The starting design was a 67-residue helical minibinder set against a pyrimidine deaminase from Bacteroidota.

Target sequence: MGILKAQVAISLDGFIARKDGEIDWITKEVKESISKVYSSAETLISGTNTYNFIFERWGGWPYKSKKTFVAANTPINTIQEEYLSFITDNPFDVIQGLKKEMESDLVVIGGGKLITSLINTELLDELTIYTIPIMLGEGIPFIGRTIGSEWKILGNQLIGSNVMSIIYRYKEYQSN

Starting design: SEEEAEEAIAEVDEIKNELLTAKREGADPAYIRELRDELDFLVPLYLQEFDGDPDFRKKIWAILDRR

This is the structural model for those sequences.
């Protein structure tokens, strides 16, 4: 049974990107740490917005050696490749089945809407937060409205000289 | 810089060539996996670093699409 993991870089005031989607404020060391987690994974999970962003900005899919599942209720630019599978029906039930079937961990490559939904369906097992010490003032918020839940800290690390990384493990639903 | 972009392209090309050679010669699967993981690590970082350079990304995809 695989662990479903997500990684998020966040500003002090709760944003994951500028309004235009730019992540220029995220440090090189954090981008490298996140990229290392993606590159070491066998299975990736993507939301529609992240899938579309990668094709629009980069012109192609870079994780060709990984199996990627795209939760895509409204798919755009779907392609037939062995490394991509599109989940267009009941994506959270399918993701739950993948966790039960996989021996290796599953890594979410974004975005905030998918992470919110995985929290709300109690499917997300681990959440790593990189806090960059910047106030953006405005931007794309990390997370939408969630159910209440309790998480425990598994570990922490300074990344570079100035970014705290904390790994949270899901503990239990909280009725609030 | 243009020089940094060319260095990045050369690094990706070198790893891809080694990957193709390792696959053709039937190298240890762990070594093949390591080369694939190195491309998966570097390519997204370089695509982000040289964002807005269409020549850069065209060259990267030409390299990655080689068989």
């Amino acid at each position: 049974m695989g662990i479903l993991k997500a990684q998020v870089a966040i500003s002090l005031d709760g944003f994951i990107a500028r309004k235009d989607g730019e992540i220029d404020w995220i440090t090189k060391e954090v981008k490298e740490s996140i990229s290392k987690v993606y590159s070491s994974a066998e299975t990736l999970i993507s939301g529609t917005n992240t899938y579309n962003f990668i094709f629009e900005r980069w012109g192609g899919w870079p994780y060709k050696s990984k199996k990627t599942f795209v939760a895509a209720n409204t798919p755009i630019n779907t392609i037939q490749e062995e490394y991509l599978s599109f989940i267009t029906d009941n994506p959270f039930d399918v993701i739950q089945g993948l966790k039960k079937e996989m021996e290796s961990d599953l890594v979410v490559i974004g975005g905030g809407k998918l992470i919110t939904s995985l929290i709300n369906t109690e499917l997300l097992d681990e959440l790593t937060i990189y806090t960059i010490p910047i106030m953006l003032g405005e931007g794309i918020p990390f997370i939408g409205r969630t159910i209440g839940s309790e998480w425990k800290i598994l570990g922490n690390q300074l990344i570079g000289s100035n970014v705290m990384s904390i790994i949270y493990r899901y503990k239990e639903y909280q009725s609030n | 810089s243009e020089e940094e972009a060319e260095e990045a392209i050369a690094e990706v090309d070198e790893i891809k060539n080694e990957l193709l050679t390792a696959k053709r010669e039937g190298a240890d699967p762990a070594y093949i996996r390591e080369l694939r993981d190195e491309l998966d690590f570097l390519v997204p970082l370089y695509l982000q670093e040289f964002d807005g350079d269409p020549d850069f990304r065209k060259k990267i995809w030409a390299i990655l699409d080689r068989r």

The binder's second helix formed most of the interface. Its R33 made a salt bridge with target E42, and its D37 and D40 paired with target K66. Further along, binder F41 and L45 lay against the target helix around S35, while binder P44, L47 and Q48 gathered around target W58. From the third helix, binder W61 rested on target residues W58 to P62. All structures and the effects of all edits were computed rather than measured.

The first variant combined R to L at position 33, D to P at position 37 and D to E at position 40, and predicted binding was greatly reduced. The original residues had formed salt bridges with target E42 and K66, and the variant could not be placed reliably. Proline may have distorted the helix, but its effect was not isolated.

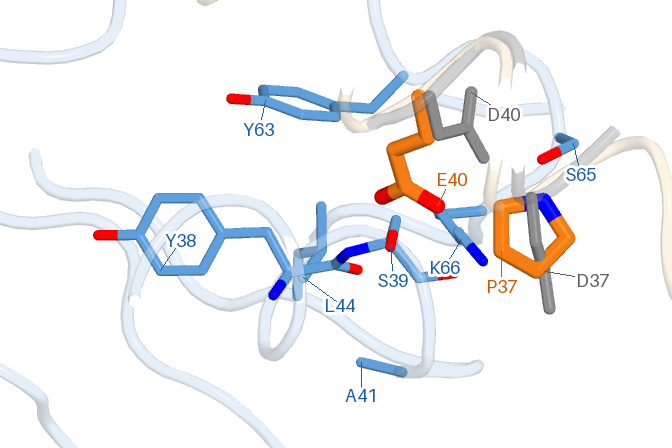
D to E at position 40 and D to P at position 37, overlaid on the earlier pose near target S39 and K66, with old side chains gray, new ones orange and target residues blue. Only one of the repeated predictions is pictured each time, with dashes for its possible hydrogen bonds; the discussion ignores those that don't recur across predictions.

L to E at position 47 was predicted to impair binding severely. The leucine had rested against target W58, and with glutamate no dependable arrangement emerged. A carboxylate is probably a poor replacement for a hydrocarbon beside this indole ring.

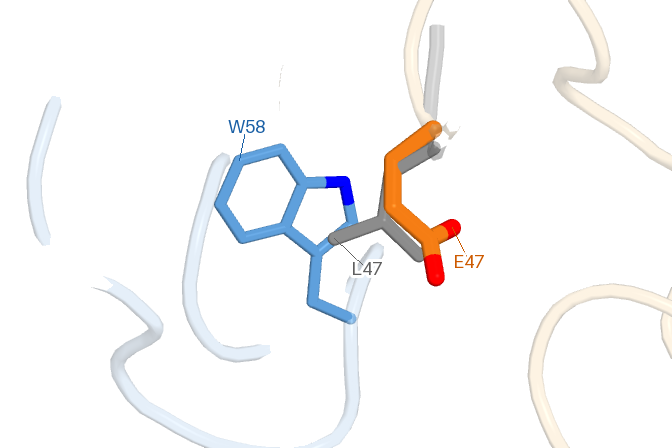
L to E at position 47, beside target W58.

With P to L at position 44, predicted binding was sharply reduced. Leucine kept proline's contacts with target P62 and Y63 but exchanged W58 for S35. Binder Q48 gained a hydrogen bond to target S35, while binder F41 lost its backbone bond there and binder R33 and D37 lost their salt bridges. The larger side chain may have shifted the whole helix.

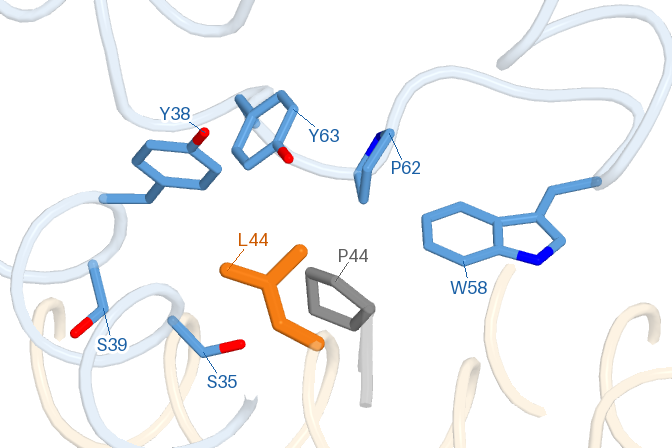
P to L at position 44, among target S35, W58, P62 and Y63.

F to Y at position 41 together with Q to I at position 48 was predicted to improve binding, and this variant became the running best. Tyrosine preserved the packing against target E32, S35 and K36 and the backbone hydrogen bond to S35. Isoleucine stayed against target W58 and also reached K31, although binder R57 lost its hydrogen bond to the backbone of target R57. Broader nonpolar packing is a plausible cause, but neither edit was tested alone.

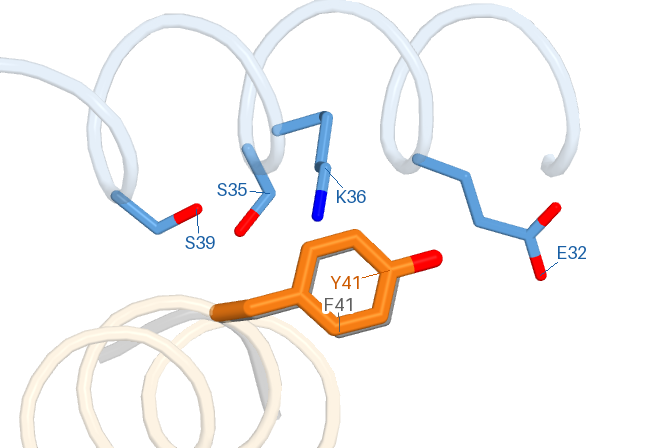
F to Y at position 41, against target E32, S35 and K36.

P to G at position 44 left predicted binding far below that of the running best. Proline had sat against target P62 and Y63, which glycine only grazed. Binder V43 and D51 gained contacts with target P62 and W58, respectively, but binder R33 and L45 lost some of theirs. Glycine probably left the site underfilled and the helix more flexible.

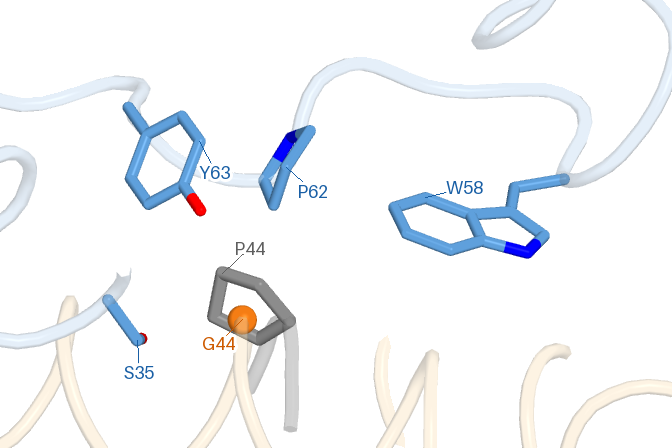
P to G at position 44, near target S35, P62 and Y63.

A variant carrying R to V at position 33, L to G at position 47 and R to M at position 57 was predicted to impair binding strongly. In the running best, binder R33 had engaged target E42 and the S40 backbone, and binder L47 and R57 had both touched target W58. The variant had no trustworthy placement, and the loss could have arisen at either site.

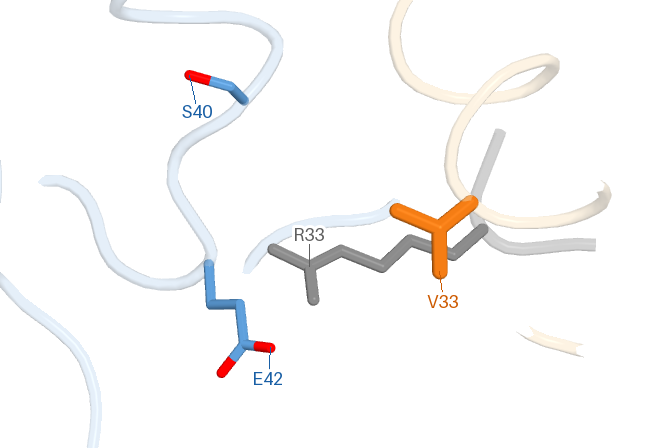
R to V at position 33, near target S40 and E42.

After Y to H at position 41, predicted binding was essentially unchanged, and tyrosine was retained. Histidine kept the same packing and added hydrogen bonds to target S35 and the K36 backbone, while binder R33 lost its hydrogen bond to target S40 and its packing against E42. A flat ring here may have mattered more than extra hydrogen bonds.

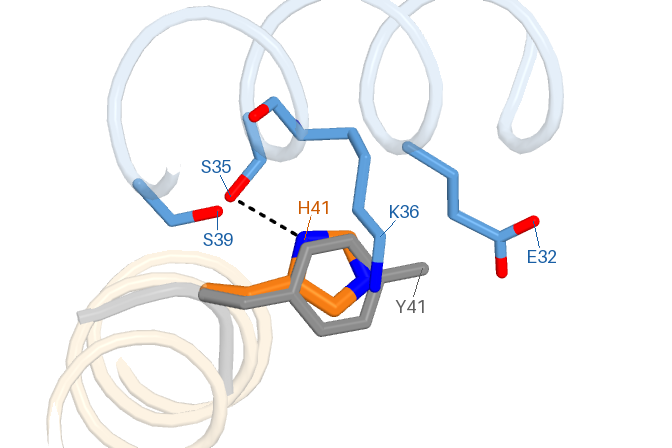
Y to H at position 41, against target E32, S35 and K36.

D to N at position 40 greatly reduced predicted binding. Aspartate had contacted target S39 and Y63 and formed a salt bridge with K66, whereas the variant found no clear position on the target. Asparagine is similar in shape but neutral, and the contacts did not reveal whether the missing charge or the new amide was responsible.

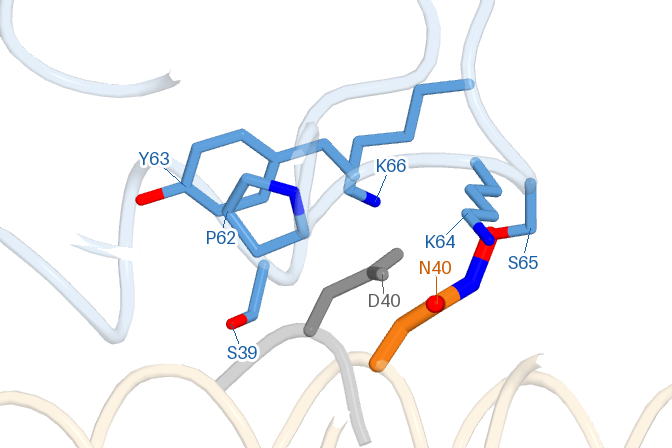
D to N at position 40, near target S39, Y63 and K66.

Pairing L to K at position 45 with L to I at position 47 was predicted to impair binding severely. Binder L45 had covered target K31, E32 and S35, and binder L47 had met target W58. The new complex was too uncertain to interpret. Lysine may have been repelled by target K31, or the β-branched isoleucine may have fitted poorly.

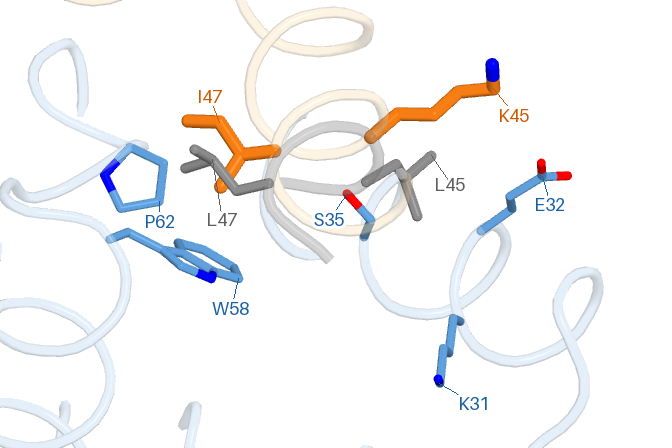
L to K at position 45 and L to I at position 47, near target K31, E32, S35 and W58.

With R to Y at position 33, R to F at position 36 and D to A at position 37, predicted binding fell steeply. The edits removed the charged partners of target E42 and K66 and replaced the side chain lying against target S65. Aromatic rings may suit this polar patch poorly, although there was no reliable structure to confirm it.

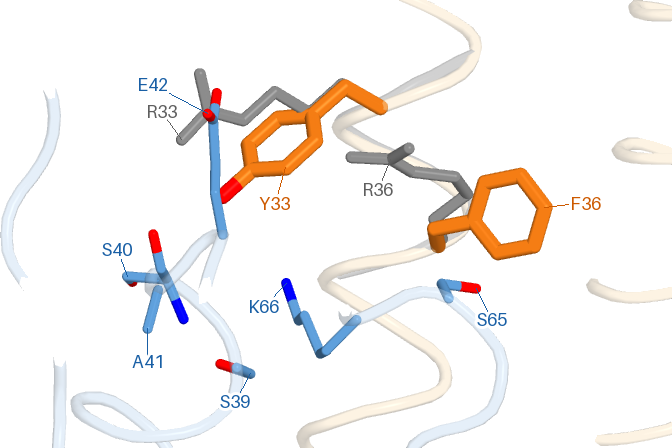
R to Y at position 33 and R to F at position 36, overlaid on the earlier pose near target E42, S65 and K66.

R to N at position 36, Y to L at position 41 and L to E at position 45 together reduced predicted binding by a wide margin. The old residues had contacted target S65 and the helix from K31 to K36, and the variant's placement was unresolved. Losing the ring and bringing a carboxylate near target E32 were both plausible causes.

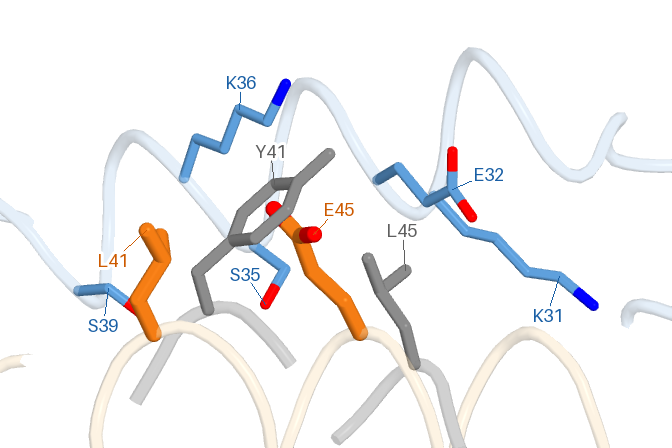
Y to L at position 41 and L to E at position 45, along target K31, E32, S35 and K36.

For R to L at position 33, R to Q at position 36 and L to F at position 64, predicted binding was reduced. Phenylalanine settled against target P62 and K64, where leucine had only brushed K64, and glutamine maintained the contact with target S65. However, binder L33 gave up arginine's bonds to target S40 and E42, and binder D37 lost its packing against target S39. These losses apparently outweighed any gain.

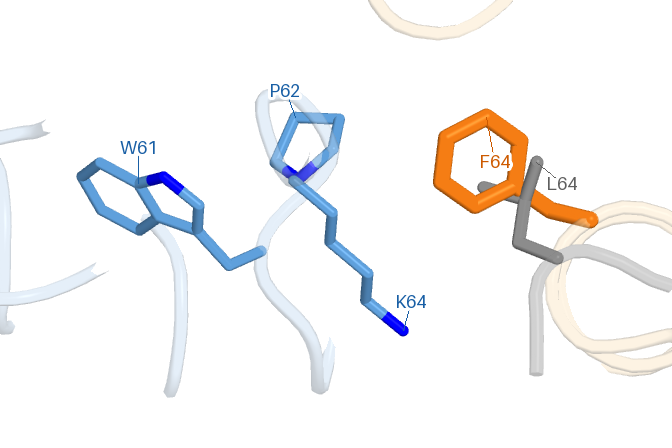
L to F at position 64, beside target W61, P62 and K64.

Y to W at position 41 with P to E at position 44 was predicted to impair binding heavily. Tyrosine had lain along the target helix and proline against target P62 and Y63, but the variant had no convincing fit. Glutamate may have been too long and polar for the proline site, and tryptophan's own effect remained unknown.

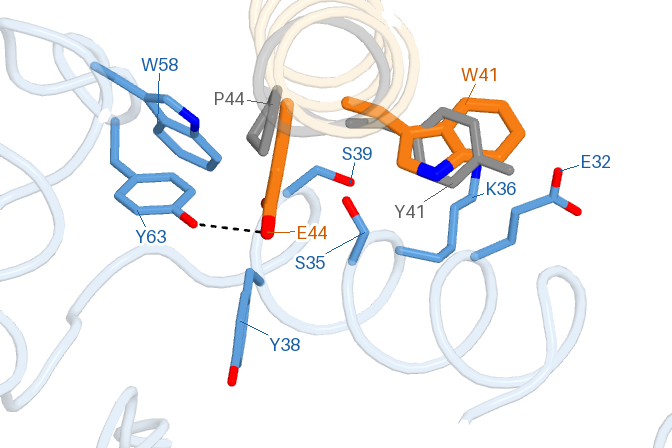
Y to W at position 41 and P to E at position 44, near target S35, K36, W58 and Y63.

With D to A at position 40, predicted binding was improved, and the variant became the running best. Alanine touched only target S39, giving up aspartate's contact with Y63 and its salt bridge with K66. That bridge was therefore dispensable, and lost charge alone could not explain the asparagine result. The contacts did not account for the gain, but alanine favors helices and avoids the cost of burying a polar group, either of which may have helped.

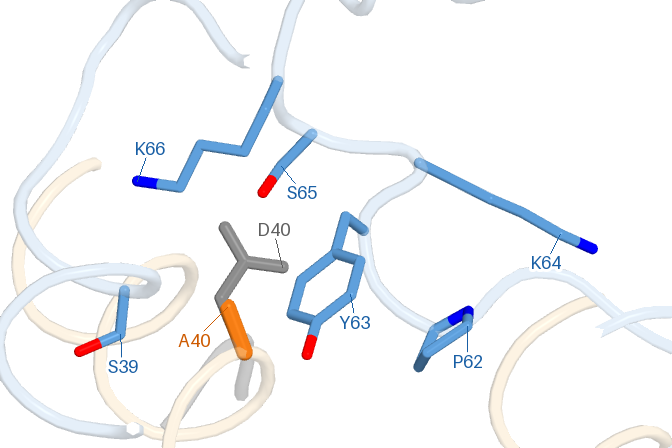
D to A at position 40, near target S39, Y63 and K66.

E to Q at position 3, R to E at position 36 and R to K at position 57 were together predicted to improve binding, and all were carried into the running best. Binder position 3 had no stable target contact before or after, and binder E36 lay against target S65 as arginine had. Binder K57 stayed on target W58 and added a hydrogen bond to the backbone of target R57. That bond may have contributed, as may a negative charge near the target loop bearing K64 and K66, but the edits were not separated.

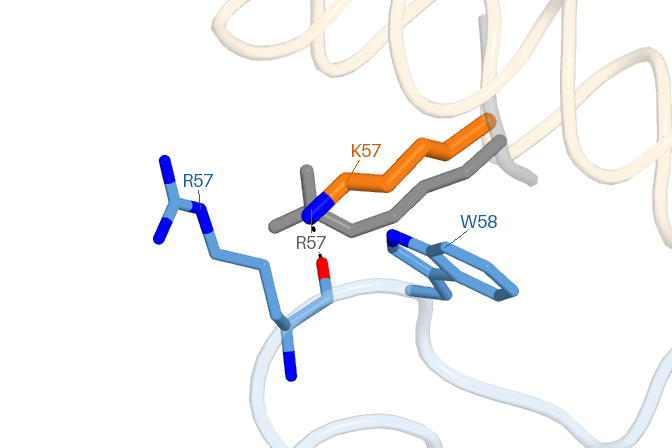
R to K at binder position 57, beside target R57 and W58.

Combining E to V at position 36, Y to K at position 41 and L to Y at position 47 greatly reduced predicted binding. The replaced residues had met target S65, the helix around K36, and W58, respectively, and no credible arrangement took their place. Repulsion between the new lysine and target K36 was one possible cause, and crowding at target W58 another.

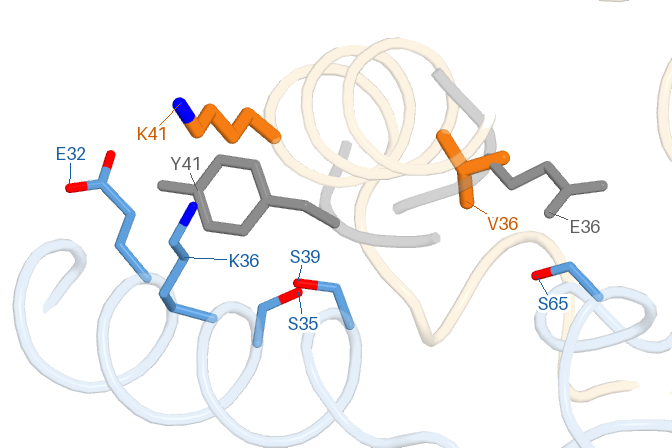
Y to K at position 41 and E to V at position 36, overlaid on the earlier pose near target E32, K36 and S65.

Y to E at position 41 was predicted to impair binding severely. Glutamate made only glancing contact with target S39, abandoning the packing against E32, S35 and K36 and the backbone bond to S35. Binder D37 and A40 gained hydrogen bonds, but binder R33 lost its links to target S40 and E42. This single edit suggested that the ring helped seat the helix, and that a charge like that of target E32 could not substitute.

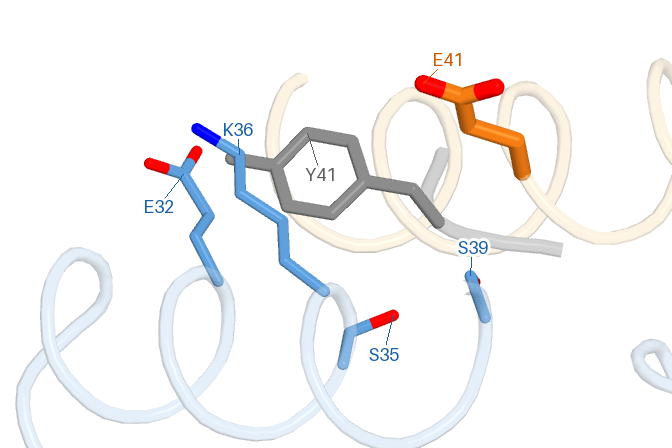
Y to E at position 41, near target E32, S35, K36 and S39.

With Y to L at position 41 and P to L at position 44, predicted binding was far lower. The edits removed the ring lying on the target helix and the proline nestled against target W58, P62 and Y63, leaving the binder's position uncertain. Leucine at position 44 had already been damaging alone, so the share due to position 41 could not be judged.

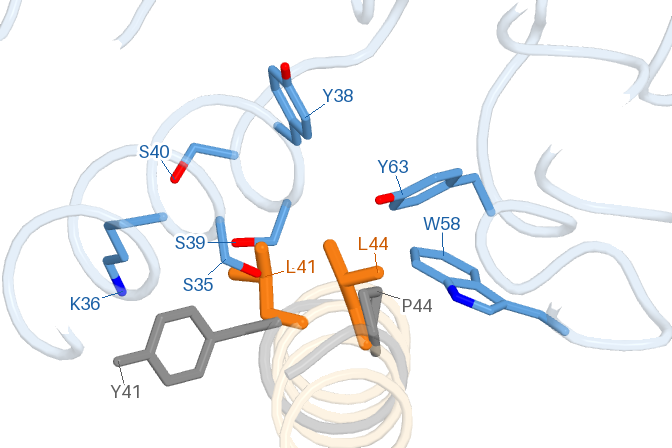
Y to L at position 41 and P to L at position 44, near target S35, K36, W58 and Y63.

The best design overall carried Q3, E36, A40, Y41, I48 and K57. Its predicted binding was greatly improved over the start, and its interface was modelled with confidence.

Final design: SEQEAEEAIAEVDEIKNELLTAKREGADPAYIRELEDELAYLVPLYLIEFDGDPDFKKKIWAILDRR

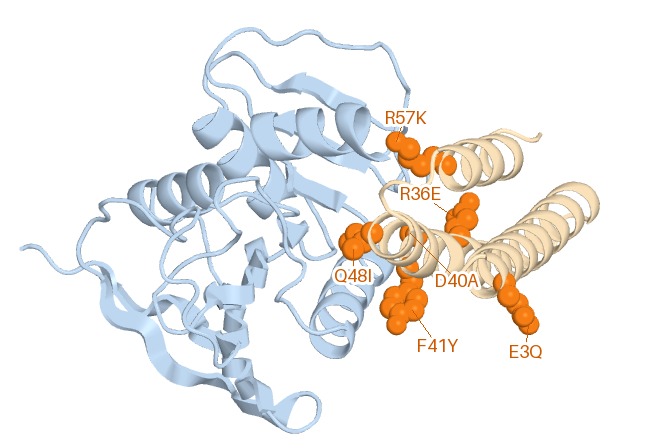
The final complex, with the target pale blue, the binder pale orange and side chains that differ from the start as orange spheres.

Overall, the predictions favored a closely fitted, largely nonpolar center on the binder. They preferred a flat ring at position 41 against target E32, S35 and K36, with tyrosine and histidine about equal, and proline at position 44 against target P62 and Y63. Binder L45, L47 and I48 covered the surface from the target helix to W58, supported by binder K57 and W61, which also hydrogen-bonded to the target backbone. Around this center, binder R33, D37, D51 and D65 paired with target E42, K66, R57 and K64, respectively, although none was edited alone. At binder position 40, a small alanine was favored over a salt bridge. The predictions argued most directly against asparagine at position 40, leucine or glycine at position 44, and glutamate at position 41 or 47, and every variant that put a charge at position 41, 44, 45 or 47 was predicted to bind far more weakly.